# Changing a minibinder against a GIY-YIG nuclease family protein

The target is a GIY-YIG nuclease family protein from Eubacteriales.

Target sequence: MTIDKERKKEIINEYKQRKTTGGVYKITNTVNGKYILKAEVDLQSFQNRFNFSMRMNSCLHPKMQKDFNEFGAEAFVLEFLEEVEKKENESMMGFRDRLKKLEEAWMEKYDREKAY

Starting binder sequence: GDEELDRAIRETRRKVRRYLRMQEEGKPPANSPGGKALSRALVRAARRLYLLKLERRRRAAAQ

Computed backbone of the complex, before any changes:
Amino acid sequence: MTIDKERKKEIINEYKQRKTTGGVYKITNTVNGKYILKAEVDLQSFQNRFNFSMRMNSCLHPKMQKDFNEFGAEAFVLEFLEEVEKKENESMMGFRDRLKKLEEAWMEKYDREKAY
Amino acid sequence: GDEELDRAIRETRRKVRRYLRMQEEGKPPANSPGGKALSRALVRAARRLYLLKLERRRRAAAQ
């Protein structure tokens, strides 16, 4: 694929202007209700890793491994509880701090005894 | 619509309860081919029930 110099600048600029969407995800074992709830800086990247893990029948989180072996990948469902965009004037450290606070707030809504 | 969703939830919940009861009764035995097939059917039904309830929650939040 041949891209001229002007087109390359356009593509790079569009990439630099894209916003990073992070948020809080929850993976639930649908058989027993246990879950992992965690913030992530790039939800699309995480969705891709989850989908790949399901396709390859491999477990993403060590804490789920025992149940993954027993019930298989099909038992687990991923949902995004909240999506937030990184602000343009926000450092990555600041964004991660916001996400950590959001994770803690969401965690309060669920039974800690069901957490992996 | 919403009535079809509620019906699907009720039907799937009945399946999950039935499969759990069969496992508790040991019919078929857990380590048999039938018991392993039952375990897979339970996982599929449990997953489906969860997804149906999630959809119901999403519809309620959109109102």

Every structure and binding outcome here comes from computer prediction, and none has been measured in the laboratory.

## Round 1: V43Y, R44Y and L54H

Q: What happens when the binder's second helix takes V43Y, R44Y and L54H together?

A: The variant is predicted to bind far worse than the parent, meaning the best design so far, here the starting one. In the parent, binder V43 nestles against target F71, E74 and A75, binder R44 grazes target E74, and binder L54 rests against target E79. The variant cannot be placed reliably on the target. Tyrosine may be too bulky at position 43, but the three effects cannot be separated. The changes are dropped.

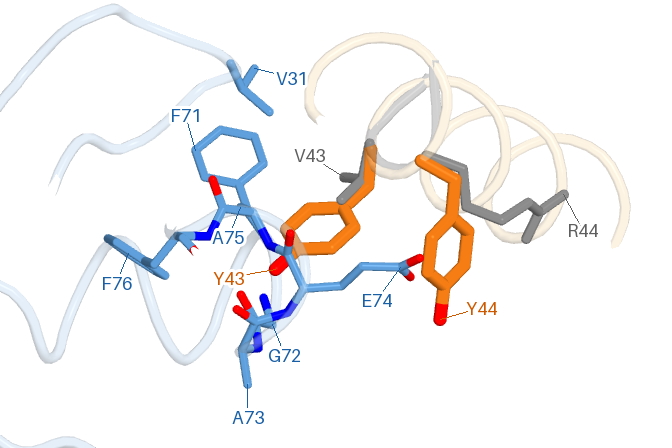
V43Y and R44Y are overlaid on the parent's pose, with old side chains gray, new ones orange and target residues, including F71, E74 and A75, blue. The close-ups each come from a single predicted structure, whose polar contacts are dashed; the text follows the consensus of the predictions, so the two can differ.

## Round 2: R47V, L54F and R57K

Q: How does the binder fare with R47V, L54F and R57K, all in helix 2?

A: Predicted affinity falls sharply, and the parent stays. Binder R47 normally hydrogen bonds to the backbone of target E74 and F76, lies against target E74 and V77, and bonds through its own backbone to target T30. Binder L54 touches target E79, with which binder R57 forms a salt bridge. No dependable binding mode emerges for the variant. Valine's side chain cannot donate hydrogen bonds, making R47V a plausible cause, though the other changes may contribute.

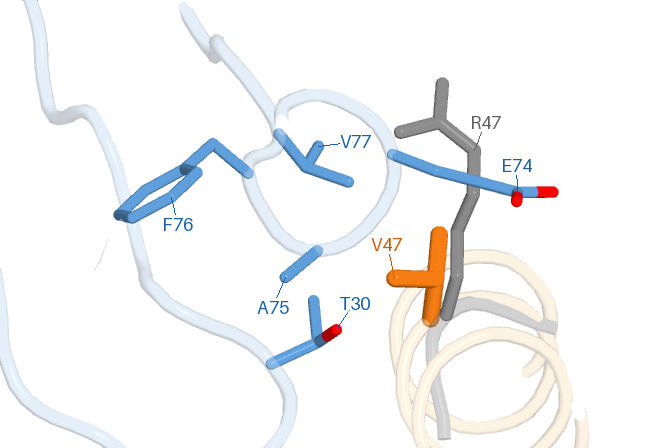
R47V is laid onto the parent's pose beside target T30, E74, F76 and V77.

## Round 3: Y50L

Q: What does Y50L, in the binder's second helix, do on its own?

A: It brings a large predicted loss and is discarded. Binder Y50 hydrogen bonds to target T28 and E79 while lying against target T28, T30 and V77. With leucine, the binder's placement becomes uncertain. Leucine is hydrophobic but has neither a flat ring nor a hydroxyl, and this partly polar patch, formed mostly by strands, may need both.

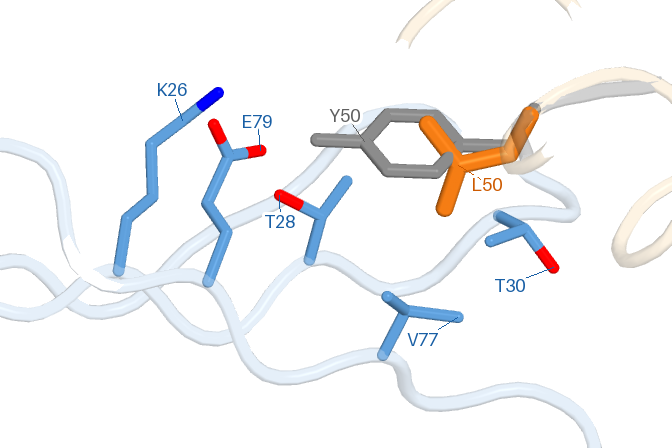
Y50L is superimposed on the parent's pose near target T28, T30, V77 and E79.

## Round 4: K53E

Q: What follows from reversing a charge in binder helix 2 with K53E?

A: The design is predicted to bind better and becomes the parent. Neither lysine nor glutamate makes a lasting contact with the target here, so the contacts do not explain the gain. One possibility is that a negative charge eases repulsion within this arginine-rich helix and steadies it.

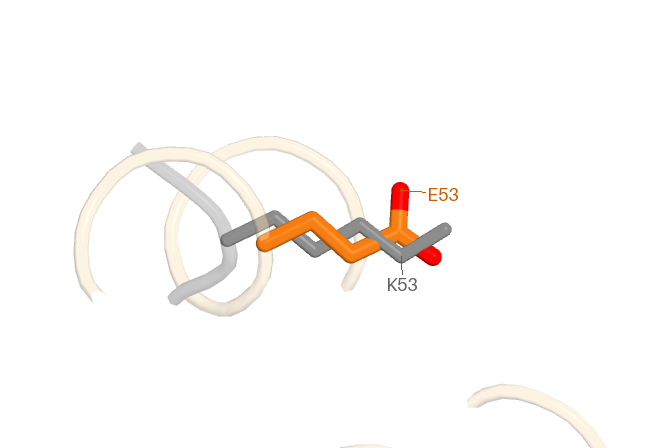
K53E is shown with no target residue close enough to draw.

## Round 5: P33A

Q: How does the calculation treat P33A, early in the binder's second helix?

A: Predicted affinity is about the same, and the change is not kept. Neither residue engages the target steadily. Elsewhere, binder A46 picks up a contact with target T30, without an evident benefit.

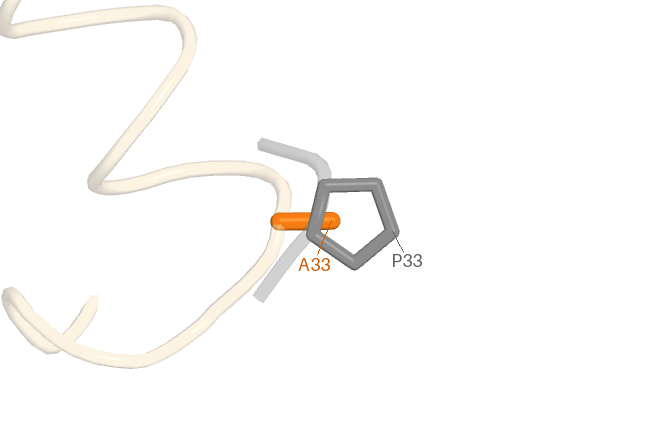
P33A appears in close-up, with no target residue in range.

## Round 6: G1S

Q: What is the effect of G1S, in the loop that begins the binder?

A: The calculation is essentially indifferent, so the parent keeps its glycine. Serine adds a small polar side chain, but like glycine it has no persistent partner on the target.

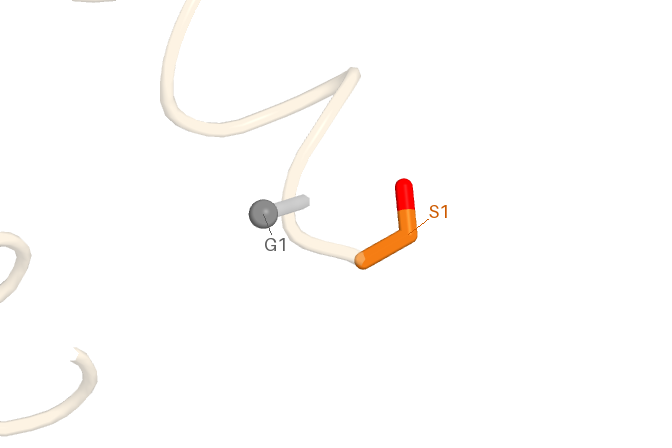
G1S is shown with the old binder laid onto the new pose and no target residue near enough to draw.

## Round 7: R44H, A46Q and L54R

Q: What comes of combining R44H, A46Q and L54R in binder helix 2?

A: The set is expected to reduce affinity greatly and is left behind. Binder R44 leans against target E74 in this parent, and histidine gives up that contact. Binder Q46 touches target V31, as alanine does. Binder R54 keeps leucine's contact with target E79 and adds a hydrogen bond to the backbone of target L78.

Meanwhile, the backbone of binder R47 loses its hydrogen bond to target T30. The larger residue at neighboring position 46 may push the helix away from that target loop, although this round isolates no single cause.

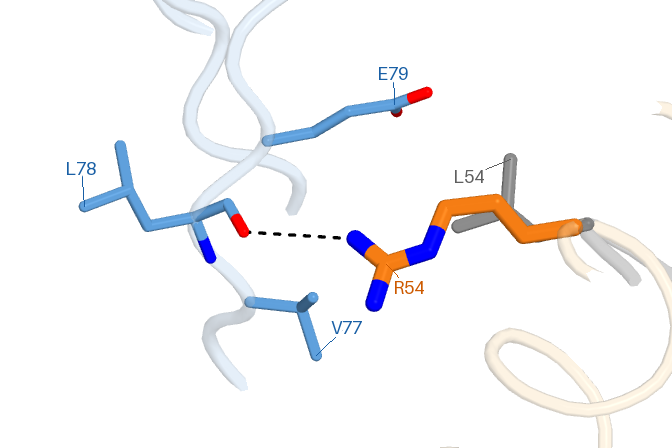
L54R is drawn with target V77, L78 and E79.

## Round 8: A46V

Q: How does the binder respond to A46V in helix 2?

A: It is predicted to bind much worse, and alanine stays. Binder A46 sits against target V31, whereas the valine variant has no trustworthy position on the target. The gap probably has room for little more than a methyl group. Valine also branches close to the backbone, which suits a helix less well.

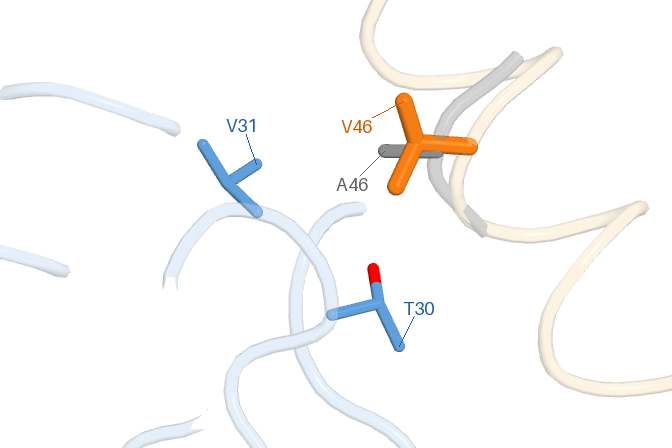
A46V is seen next to target T30 and V31.

## Round 9: L54N

Q: What happens when L54N puts a polar side chain into binder helix 2?

A: Predicted affinity falls, so leucine is retained. Binder L54 rests against target E79, and asparagine trades that packing for a hydrogen bond to the same residue. The bond may not repay the lost packing and the cost of stripping water from two polar groups. Asparagine is also a poorer helix former.

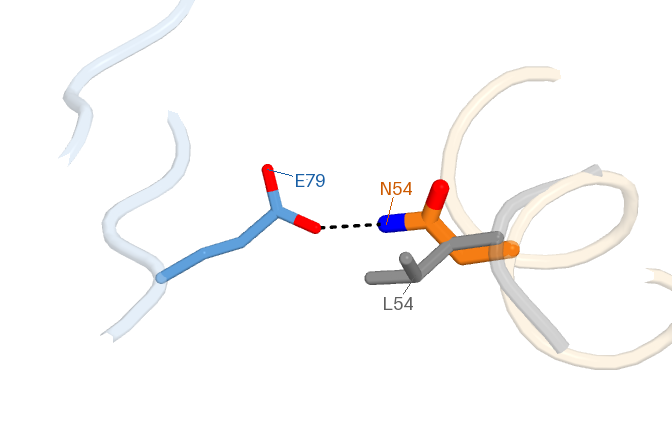
L54N is pictured with target E79.

## Round 10: V43R

Q: Where does V43R, in the second helix, leave the binder?

A: The change is strongly disfavored by the calculation and is dropped. Binder V43 fits against F71, E74 and A75 in a helical part of the target, while the arginine variant cannot be docked with confidence. Although target E74 offers an opposite charge, the site appears to prefer a compact hydrophobic group to a long, charged one.

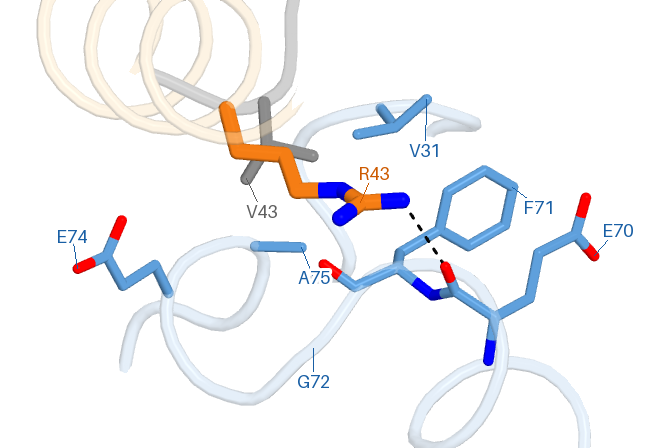
V43R is shown among target residues including F71, E74 and A75.

## Round 11: R44W, R47L and Y50I

Q: What do the hydrophobic replacements R44W, R47L and Y50I do in binder helix 2?

A: They produce a large predicted loss, and the parent stands. In the parent, binder R44 touches target E74, binder R47 bonds to the target backbone at E74 and F76, and binder Y50 bonds to target T28 and E79. The variant's modelled complex is too uncertain to assign contacts. Leucine and isoleucine cannot make those side-chain hydrogen bonds, a likely explanation, though each change's share is unknown.

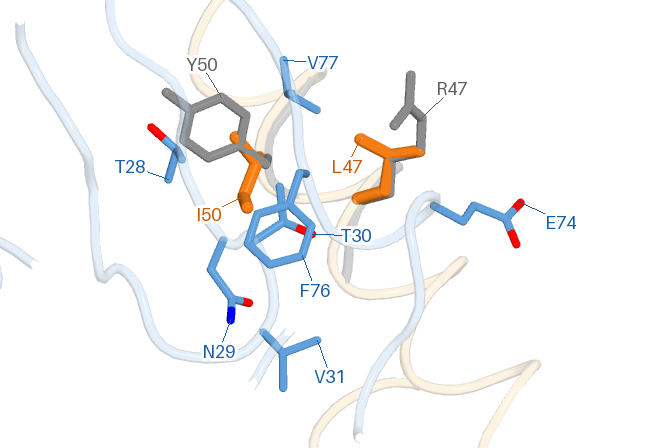
Y50I and R47L are overlaid on the parent's pose near target T28, T30, E74, F76 and V77.

## Round 12: R47A

Q: What is the result of R47A alone in the binder's second helix?

A: Predicted affinity drops steeply, and arginine is kept. Alanine cannot reproduce the side-chain bonds from binder R47 to the backbone of target E74 and F76, and offers far less surface to target V77. The binder no longer finds a convincing orientation. This suggests that arginine's reach and its ability to donate hydrogen bonds to backbone carbonyls anchor the interface.

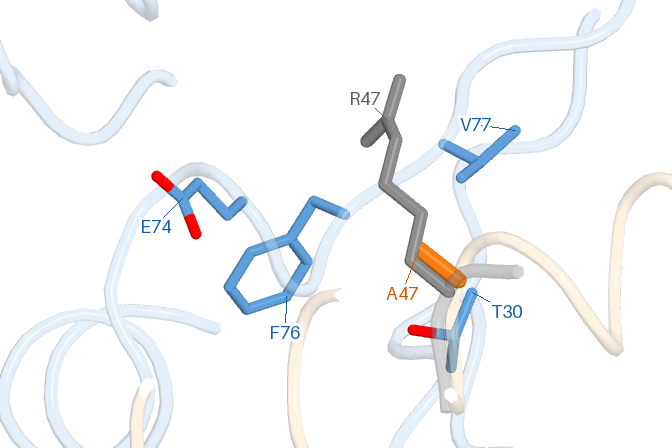
R47A is displayed with target T30, E74, F76 and V77.

## Round 13: R17A, Q23I and Y50H

Q: How do R17A and Q23I in binder helix 1 fare alongside Y50H in helix 2?

A: Together they are predicted to bind far worse, and none is carried forward. Binder R17 and Q23 have no stable target contacts, while binder Y50 touches target T28, T30, V77 and E79. The variant's position is unresolved. Histidine is aromatic and polar but may be too short to replace tyrosine. That would agree with Y50L, although effects from helix 1 cannot be excluded.

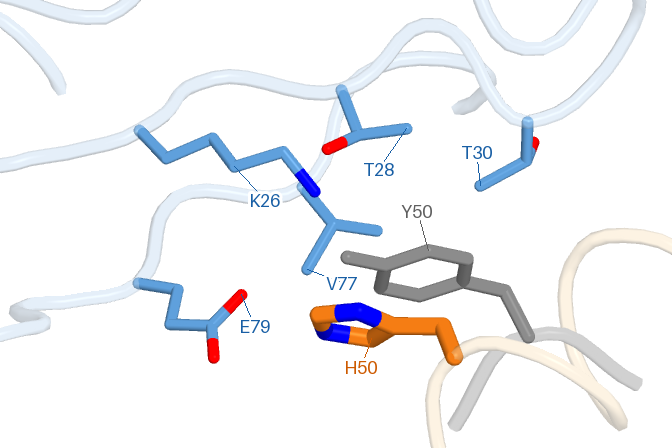
Y50H is drawn beside target T28, T30, V77 and E79.

## Round 14: A30P, P33A and L52M

Q: What happens with A30P in a binder loop, plus P33A and L52M in helix 2?

A: There is a predicted gain, and all three join K53E in the parent. None of these positions contacts the target steadily, before or after. Binder A46 gains a contact with target T30, but it also does so with P33A alone, which is neutral, so that contact is an insufficient explanation. Proline may stiffen the loop between the helices, yet methionine or the combination could equally be responsible.

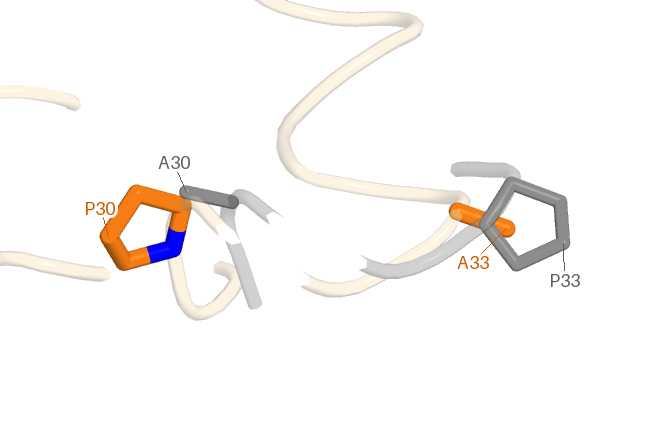
A30P and P33A are shown with no target residue within drawing distance.

## Round 15: A46V

Q: What does A46V do in helix 2 of this updated parent?

A: It is again expected to reduce affinity severely and is rejected. Binder A46 now touches both T30 and V31 of the target, and valine leaves the binding mode uncertain. The same result in two parents supports the idea of a tight space against this target loop.

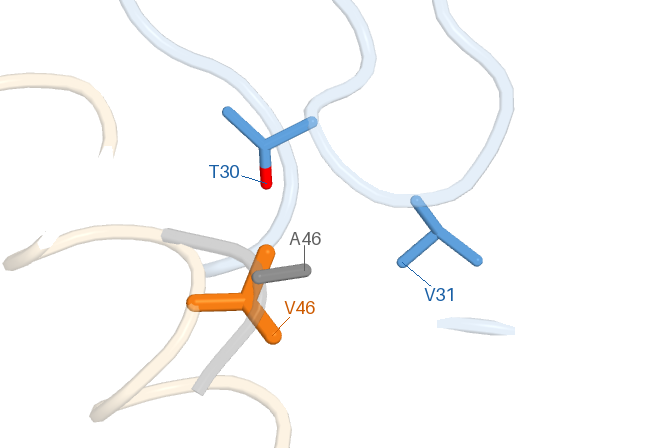
A46V appears alongside target T30 and V31.

## Round 16: R57E

Q: How does the charge reversal R57E, late in binder helix 2, turn out?

A: Predicted affinity hardly moves, and the parent keeps arginine. The salt bridge from binder R57 to target E79 disappears, and glutamate forms no steady contact in its place. The bridge seems to contribute little, perhaps because water competes for both charges.

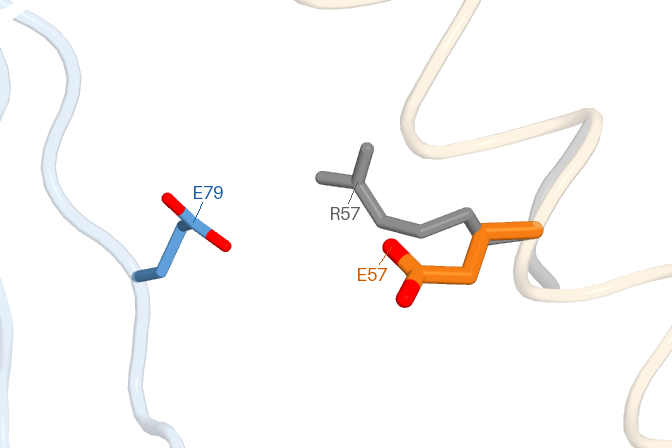
R57E is shown with target E79.

## Round 17: R47A

Q: What does R47A do in helix 2 now that the binder carries A30P, P33A and L52M?

A: The calculation strongly disfavors it once more, so the parent is unchanged. Without the arginine that bonds to the backbone of target E74 and F76 and lies against target V77, no reliable complex emerges. The intervening changes evidently do not compensate for its removal.

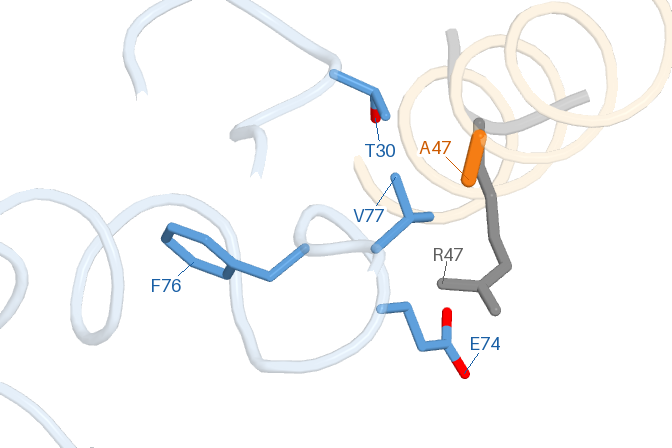
R47A is viewed against target T30, E74, F76 and V77.

## Round 18: L20K

Q: What is the effect of L20K in the binder's first helix?

A: Predicted affinity rises, and the change is kept. Binder L20 has no lasting target contact, whereas lysine hydrogen bonds to the backbone of target V31. Its long, amine-tipped side chain probably gives helix 1 an attachment of its own while leaving the contacts of helix 2 in place.

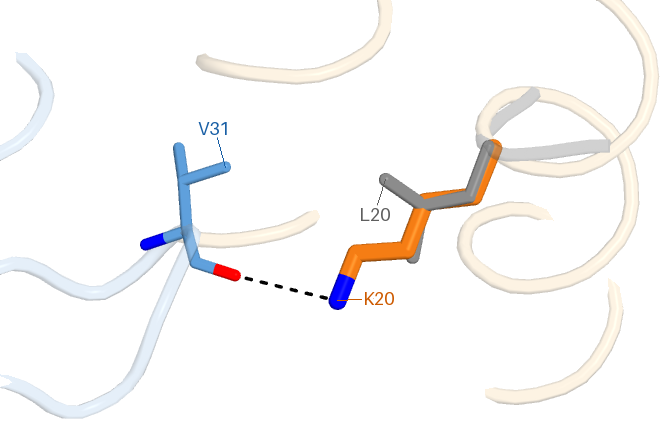
L20K is pictured beside target V31.

## The resulting design

The best design overall carries L20K, A30P, P33A, L52M and K53E. It is predicted to bind far better than the starting binder, and its interface is modelled with confidence.

Final binder sequence: GDEELDRAIRETRRKVRRYKRMQEEGKPPPNSAGGKALSRALVRAARRLYLMELERRRRAAAQ

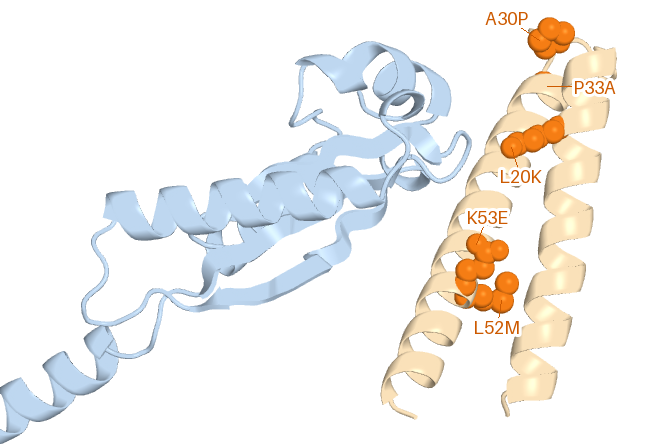
The whole final complex has the target in pale blue, the binder in pale orange and the side chains that differ from the start as orange spheres.

## What this target wants from a binder

The predictions favor an interface carried by binder helix 2, especially positions 43, 46, 47 and 50. Arginine at 47 bonds to the target backbone at E74 and F76. Tyrosine at 50 combines ring packing with hydrogen bonds to target T28 and E79. A compact hydrophobic valine at 43 suits target F71, E74 and A75, and a small alanine at 46 fits against target T30 and V31.

Around this core, binder L51 touches target V77, though no alternative is tested. At binder position 54, leucine is favored over asparagine, while the salt bridge from binder R57 appears dispensable. The predicted gains all come from positions that initially lack steady target contacts, including position 20, where lysine reaches the backbone of target V31.

The calculations argue against shortening binder R47, replacing Y50 with leucine, enlarging A46 or putting a long, charged residue at 43. They also suggest that trading existing packing for a new hydrogen bond can cost more than it returns.